# DUF2922 family protein: nanobody interface notes

Target, DUF2922 family protein (possibly one domain of it): MEKKTLQMVFTTQGGSTMTISVNDPKSNLTDNEVKSAMEELITLGVFTSSTGDPIAKKSAQIITQTTQELSLA

Starting nanobody, numbered sequentially along the chain: EVQLVESGGGVVQPGGSLRLSCVASRIISDMSYNAWYRQTPGNQRDWLATINDRGKTKYADSVKGRFTVSRDNAKNTVYLQMNSLRPEDTALYYCRDILRFYWGQGTLVTVSS

Structure prediction before any mutation:
């Protein structure tokens, strides 16, 4: 089965980065949808990391993994 | 595609309590960052509460101490326990999976005597 993971990387107040990784995002995500979501996450101000709150978008990527389970019976 | 379905809304008297549920249509087996919002006619949706993947919560000042967000990962369900309800809590309540870009359809809560 194919599995997709969305990774969104932010810079933090403390000058480091934080990464939010999500399985099963909706299909056909566009660059603009991800940009807007990352901006909303920054604006909400309800997320934090060991180095502070996210303050800027850094990068984002979708990772696709394919797995085939085998029968052993 | 995942759908979020809210339930538990209704009519309650001031001072009453109500528990909203938000069930995802498919099992989500990993990190979820869920939030509750509410909306009154003519206004934007207001953020109320957020629960992260480790169960840590944050609340808007308007509901802190009265509302509690929680999650049961085995049931793929997020809850909003609303206590000490007031007439100004009357609104359409939405749940959201922030990280996967899904919104629920909303469930109506009316607080009136």

Every structure and every effect described here is computed from modelled interfaces; none of it has been measured at the bench.

## CDR1 and CDR2, with a first look at CDR3

The first mutant carries K58T, in CDR2. With K58T, this binder is predicted to grip the target about the same as the template, meaning the best design up to that point, here the starting nanobody. The edit trades a long, positively charged side chain for a short, polar one. Neither version is placed reliably against the target, so there are no contacts to explain the result. The template stays as it is.

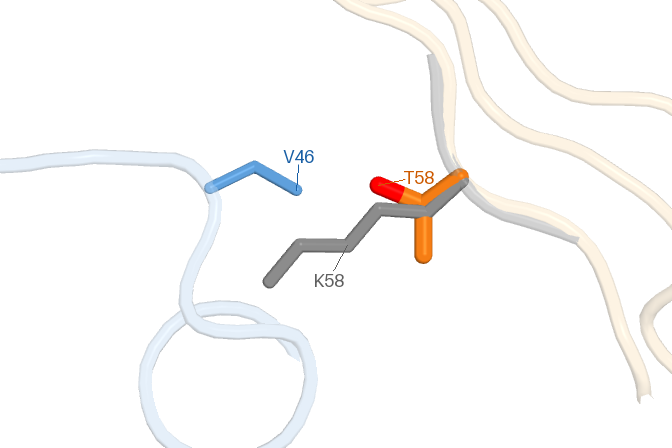
K58T beside the target's V46, with the old binder laid onto the new pose: old side chain gray, new one orange, target residue blue. These views use one predicted model apiece and draw its polar contacts as dashes; some don't hold up in repeat predictions, and the text doesn't count them.

The next edit is D30E, in CDR1. Predicted binding holds steady versus the template. Glutamate keeps the negative charge of aspartate and adds a little length, so a small effect is perhaps unsurprising. The models don't settle where either side chain lies on the target, and that reading rests on the chemistry alone. The template is unchanged.

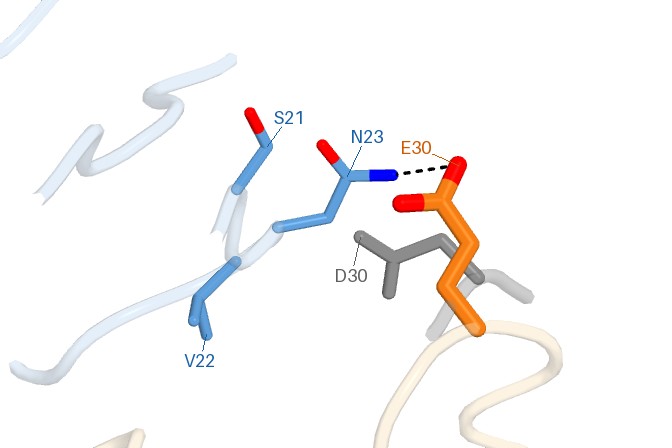
D30E near the target's S21, V22 and N23.

Mutant: D30Q + M31Y; classification: affinity-neutral, as predicted. Both positions are in CDR1. D30Q removes a negative charge but keeps a polar group, while M31Y replaces a flexible, greasy side chain with an aromatic one. The pose is again too uncertain to assign contacts before or after, and the pair could hide two small effects that cancel. The template is kept.

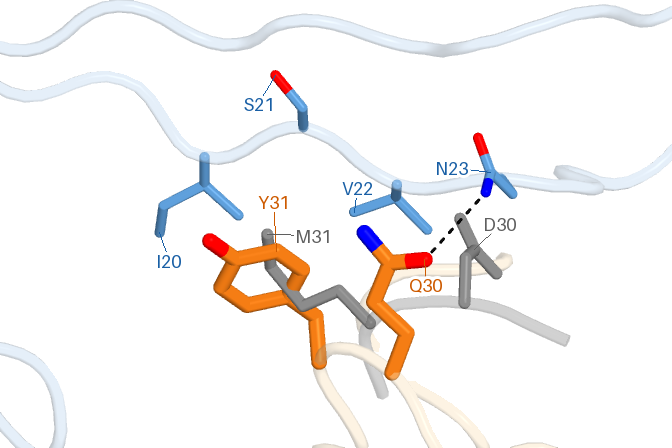
D30Q + M31Y near the target's I20, S21, V22 and N23.

The following mutant joins CDR1 to CDR3 with D30N + F101K. Versus the template, it is probably the weaker binder. D30N only removes a charge, whereas F101K replaces a large aromatic ring with a charged, flexible chain. No dependable contacts are available for either residue, and the pair alone can't say which edit costs more. The template stays.

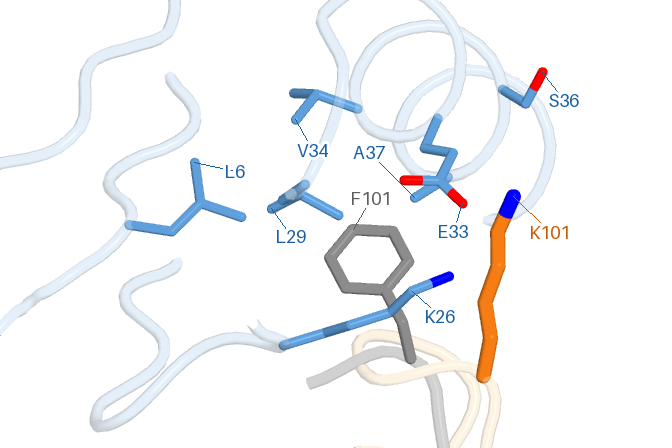
F101K, from the D30N + F101K mutant, near the target's L6, K26, L29, E33, V34, S36 and A37.

D30N is then made by itself. Should it be adopted, the target is expected to be held equally tightly. Losing the negative charge at position 30 therefore seems to matter little, though the contacts remain unresolved. The comparison also shifts suspicion for the previous result towards F101K, perhaps because a charge suits that spot less well than an aromatic ring. The template does not change.

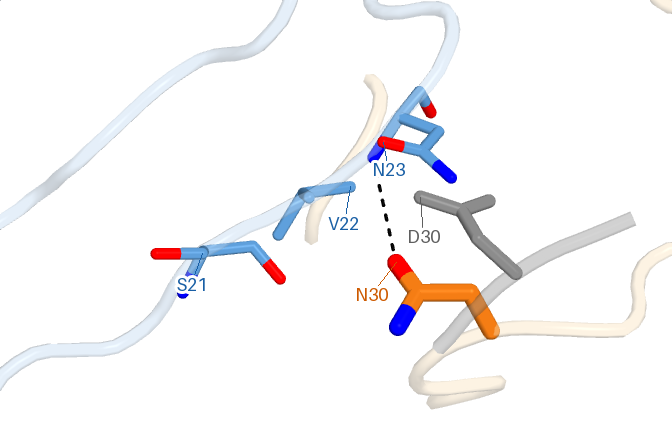
D30N near the target's S21, V22 and N23.

## CDR3 against the target's helices

The next mutant carries I98M + F101L, both in CDR3. With these edits, this binder is predicted to grip the target better. The template's own contacts here are unresolved, but the mutant's are clear: M98 lies against the target's E40, L41 and L44, and L101 against L29, V34 and A37. Both new side chains are hydrophobic, and most of those neighbors are too, which probably helps. The two edits can't be credited separately. This mutant becomes the new template.

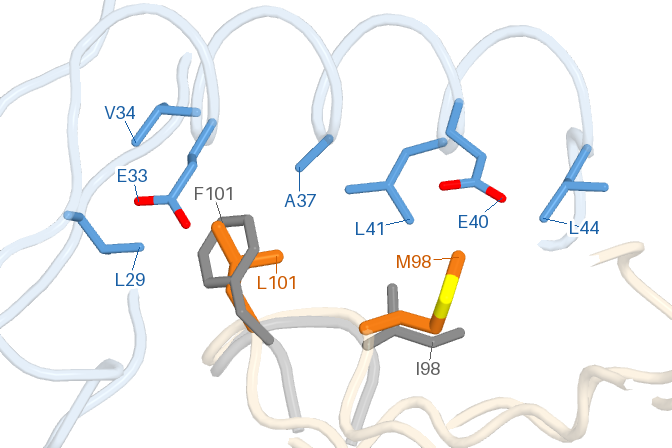
I98M + F101L with the target's L29, E33, V34, A37, E40, L41 and L44.

K58T returns, now together with L101V. Predicted binding improves over the template. In the template, the K58 side chain hydrogen-bonds to the backbone of the target's L44 and rests on L44 and V46; T58 keeps only a marginal touch on L44. V101 still meets L29 and A37 but lets go of V34. Elsewhere, the binder's R96 now lies against the target's E40. More contacts are lost than gained, so they don't explain the improvement, and neither edit can claim it. The mutant becomes the template.

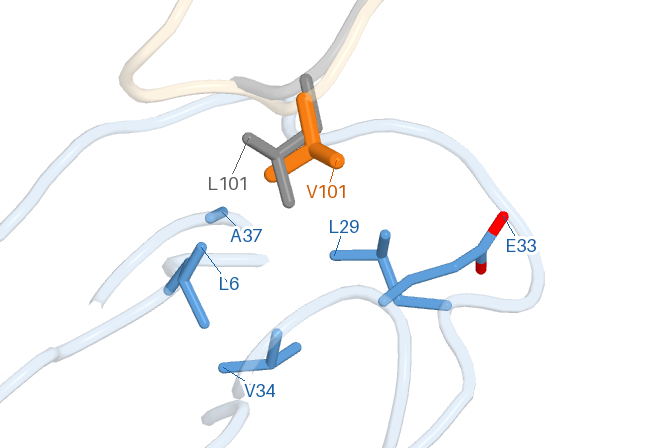
L101V, from the K58T + L101V mutant, with the target's L6, L29, E33, V34 and A37.

## CDR2 paired with the end of CDR3

Mutant: T58G + R100L; classification: strongly affinity-reducing, as predicted. T58 has little to lose, with only its slight touch on L44. R100, in CDR3, has much more: it lies along the target's V22, D24 and P25, its side chain hydrogen-bonds to the backbone of N23, and its own backbone pairs with that of K26. The mutant's pose is unreliable at both positions. Leucine can't supply arginine's charge or side-chain hydrogen bonds, a likely part of the loss, although T58G is not ruled out. The template stays.

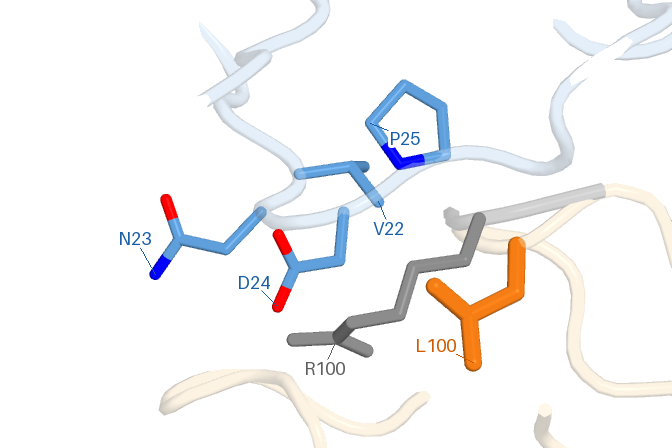
R100L, from the T58G + R100L mutant, with the target's V22, N23, D24 and P25.

The next pair is R54E + V101L. Versus the template, this mutant is probably the weaker binder. R54, in CDR2, only grazes the target's T48, and E54 settles on nothing. L101 regains V34 while keeping L29 and A37, and M98 picks up L44, but R96 drops its contact with E40. The extra hydrophobic contact evidently doesn't make up the difference. Reversing the charge at position 54 may contribute, but the pair leaves that open. The template is kept.

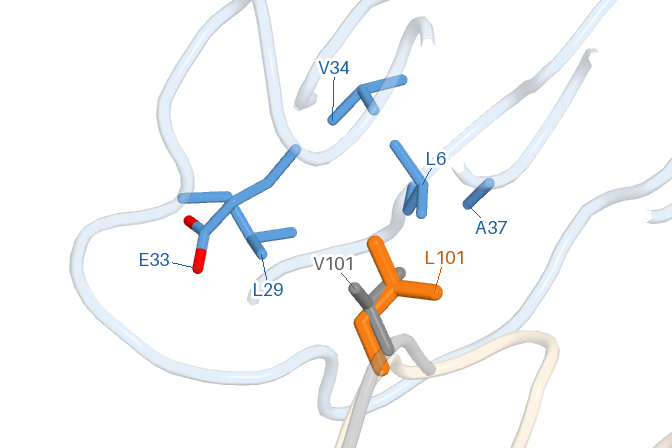
V101L, from the R54E + V101L mutant, with the target's L6, L29, E33, V34 and A37.

R54T + R100L comes next. Should this pair be adopted, the target is expected to be held far more weakly. R54 again starts with just its light touch on T48, while R100 starts with its full set of contacts to the loop from N23 to K26 and to V22. Neither replacement is placed with confidence. Leucine's lack of charge and polarity is again a plausible cause, now with a different partner edit alongside it. The template stays.

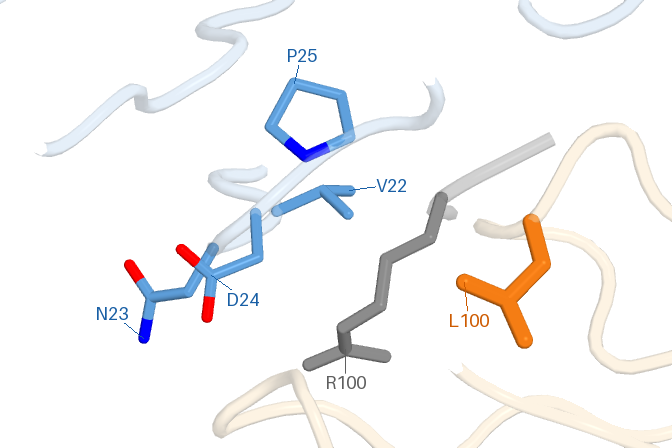
R100L, from the R54T + R100L mutant, with the target's V22, N23, D24 and P25.

## CDR1 and CDR3 side by side

With D30S + Y33V, both in CDR1, this binder is predicted to grip the target about the same. In the template, the D30 side chain hydrogen-bonds to the backbone of the target's N23, and Y33 lies against L41, V46 and F47. S30 holds no lasting contact, and V33 keeps only V46. M98 gains L44, while R96 loses its contact with E40. The contacts alone would suggest a loss; perhaps valine does enough because it is still hydrophobic. The template does not change.

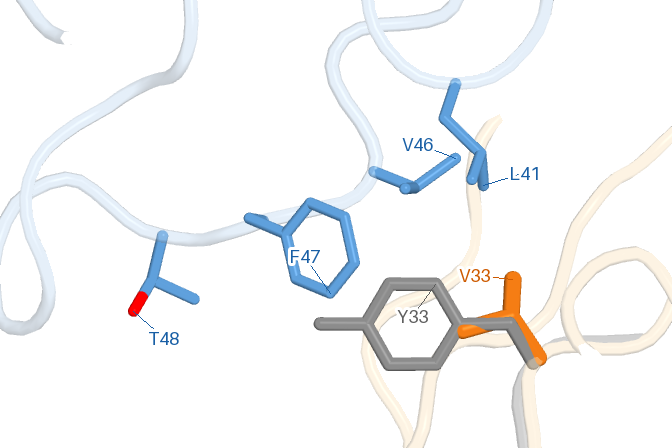
Y33V, from the D30S + Y33V mutant, with the target's L41, V46, F47 and T48.

M98R + R100V changes two CDR3 positions. Predicted binding deteriorates sharply versus the template. M98 sits against the target's E40, L41 and V46, and R100 makes its contacts with V22 and the N23 to K26 stretch. Neither new side chain can be placed reliably. Valine brings no charge or side-chain hydrogen bonds to position 100, which probably hurts, but the share due to M98R is unknown. The template is kept.

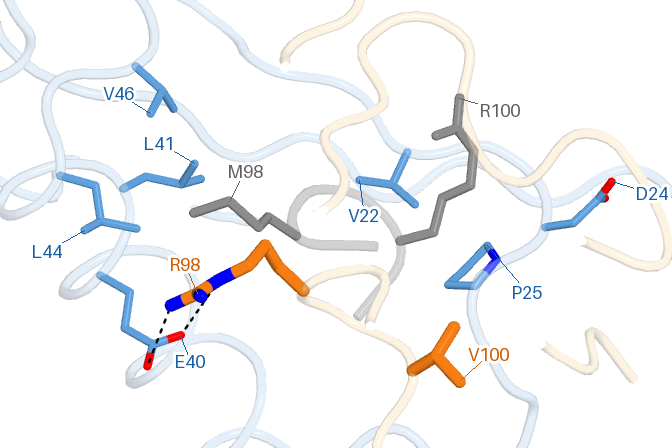
M98R + R100V with the target's V22, D24, P25, E40, L41, L44 and V46.

Mutant: Y102E; classification: strongly affinity-reducing, as predicted. This CDR3 tyrosine lies against the target's P25 and K26, and its side chain hydrogen-bonds to the backbone of D24 and P25. The contacts of E102 are unresolved. The edit removes an aromatic ring and puts a negative charge close to the target's acidic D24, a likely source of repulsion. As a single edit, it carries the whole effect. The template stays.

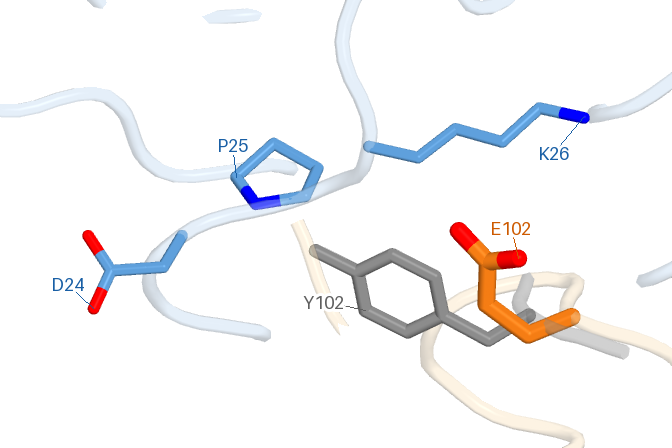
Y102E with the target's D24, P25 and K26.

Y33N + T50I pairs CDR1 with CDR2. Versus the template, this mutant is probably a much weaker binder. Y33 lies against the target's L41, V46 and F47, and T50 against V46; the poses of N33 and I50 are uncertain. Asparagine is polar and faces a mostly hydrophobic patch, which may be part of the problem. Isoleucine's greater bulk at position 50 could be another, and the pair doesn't separate them. The template remains in place.

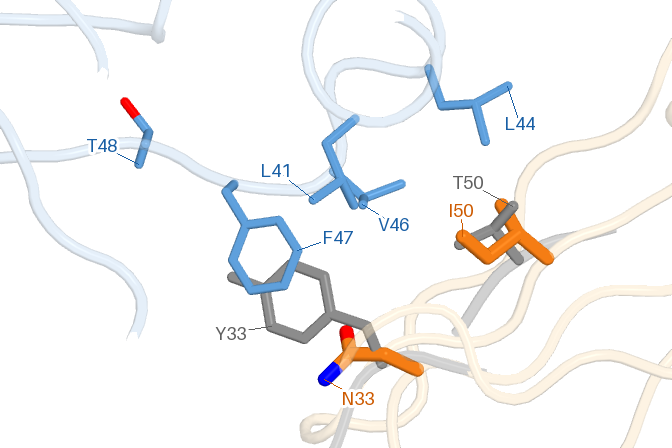
Y33N + T50I with the target's L41, L44, V46, F47 and T48.

## The charged and hydrophobic positions of CDR3

R100K is made alone. Should it be adopted, the target is expected to be held far more weakly. Lysine keeps the positive charge of R100, yet the confident contacts with V22, N23, D24, P25 and K26 are no longer seen. Charge alone therefore seems insufficient here; arginine's larger, flatter end group, with more ways to hydrogen-bond, is probably what counts. The template is unchanged.

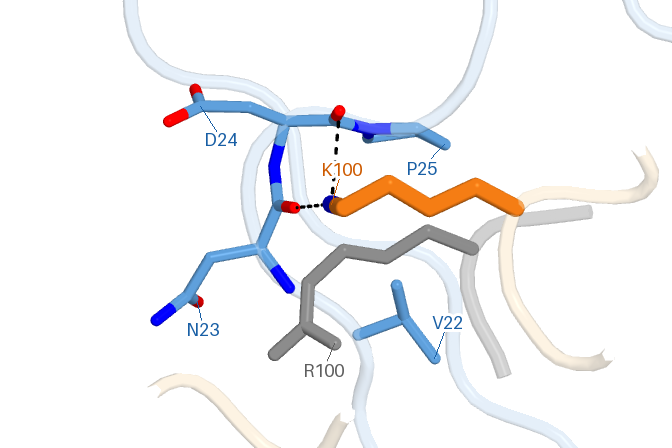
R100K with the target's V22, N23, D24 and P25.

The same kind of swap is made at position 96. With R96K, this binder is predicted to grip the target better. R96 forms a salt bridge with the target's E40 and also lies against it; K96 keeps the salt bridge but not the broader contact. Elsewhere, R54 rests more firmly on T48, and L99 reaches M8. Retaining the positive charge opposite E40 probably matters, but that explains why the swap is tolerated better than why it helps. This mutant becomes the template.

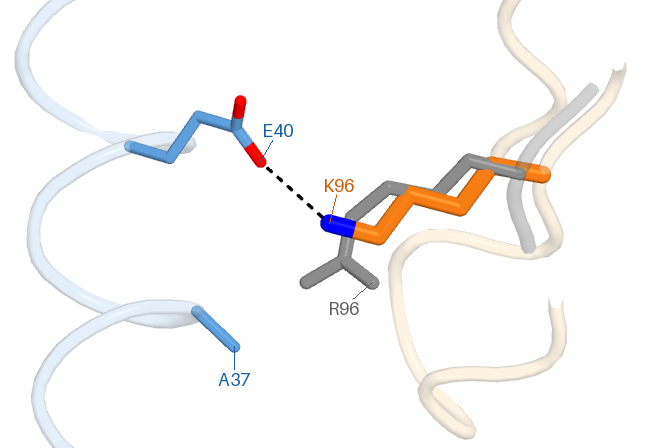
R96K with the target's A37 and E40.

L99I follows, also in CDR3. Predicted binding deteriorates versus the template. Both L99 and I99 touch the target's M8, I20, V22 and L41. M31 gains I20 and N52 gains V46, while R54 loses T48. The contact list doesn't account for the drop. The two side chains are equal in size but branch differently, so a poorer fit is possible. The template stays.

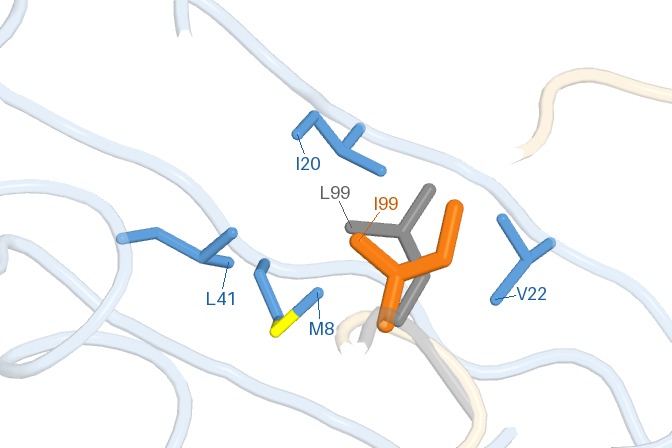
L99I with the target's M8, I20, V22 and L41.

## The final design and what this target wants

The best design is the R96K mutant, which carries K58T, I98M, F101V and R96K relative to the start. It is predicted to bind far better than the starting nanobody, with moderate confidence in its modelled interface: EVQLVESGGGVVQPGGSLRLSCVASRIISDMSYNAWYRQTPGNQRDWLATINDRGKTTYADSVKGRFTVSRDNAKNTVYLQMNSLRPEDTALYYCKDMLRVYWGQGTLVTVSS

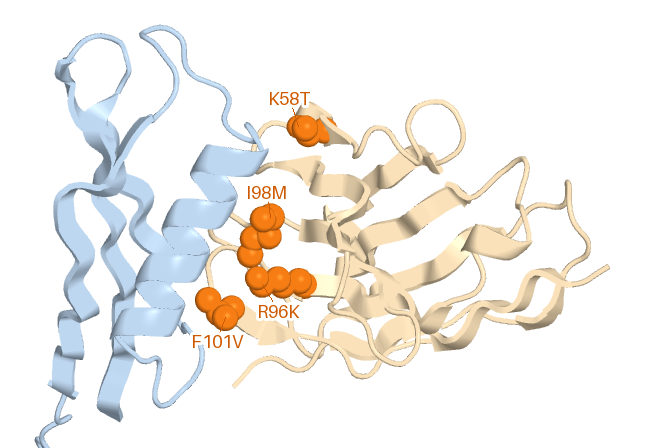
The whole final complex, with the target pale blue, the binder pale orange and the side chains that differ from the start shown as orange spheres.

The predictions favor a binder that works mainly through CDR3. Position 100 is the most demanding: arginine is favored against the target's V22 and its loop from N23 to K26. Lysine alone is predicted to be far worse, and leucine and valine fare just as badly in pairs. Next to it, Y102 supplies an aromatic ring and hydrogen bonds to the same loop, and glutamate there is best avoided.

Opposite the target's E40, a positive charge at position 96 suits the site, with lysine favored over arginine. The hydrophobic side chains between these polar ends also matter. L99 is favored over isoleucine against M8, I20, V22 and L41. M98 suits the E40 and L41 surface, though its benefit was only seen together with F101L, and the harm from arginine there only alongside R100V. Position 101, against L29, appears to want a modest hydrophobic side chain and probably not lysine; the choice between valine and leucine is less certain, because each comparison involved a second edit.

CDR1 and CDR2 play supporting roles. Position 30 tolerates every change tried, some of them in pairs. Position 33 faces L41, V46 and F47 and seems to accept valine as well as tyrosine, while asparagine is doubtful. T50 is best left alone until isoleucine is tested separately. Threonine is acceptable at position 58, and the results at R54 are too entangled with other edits to support a firm rule.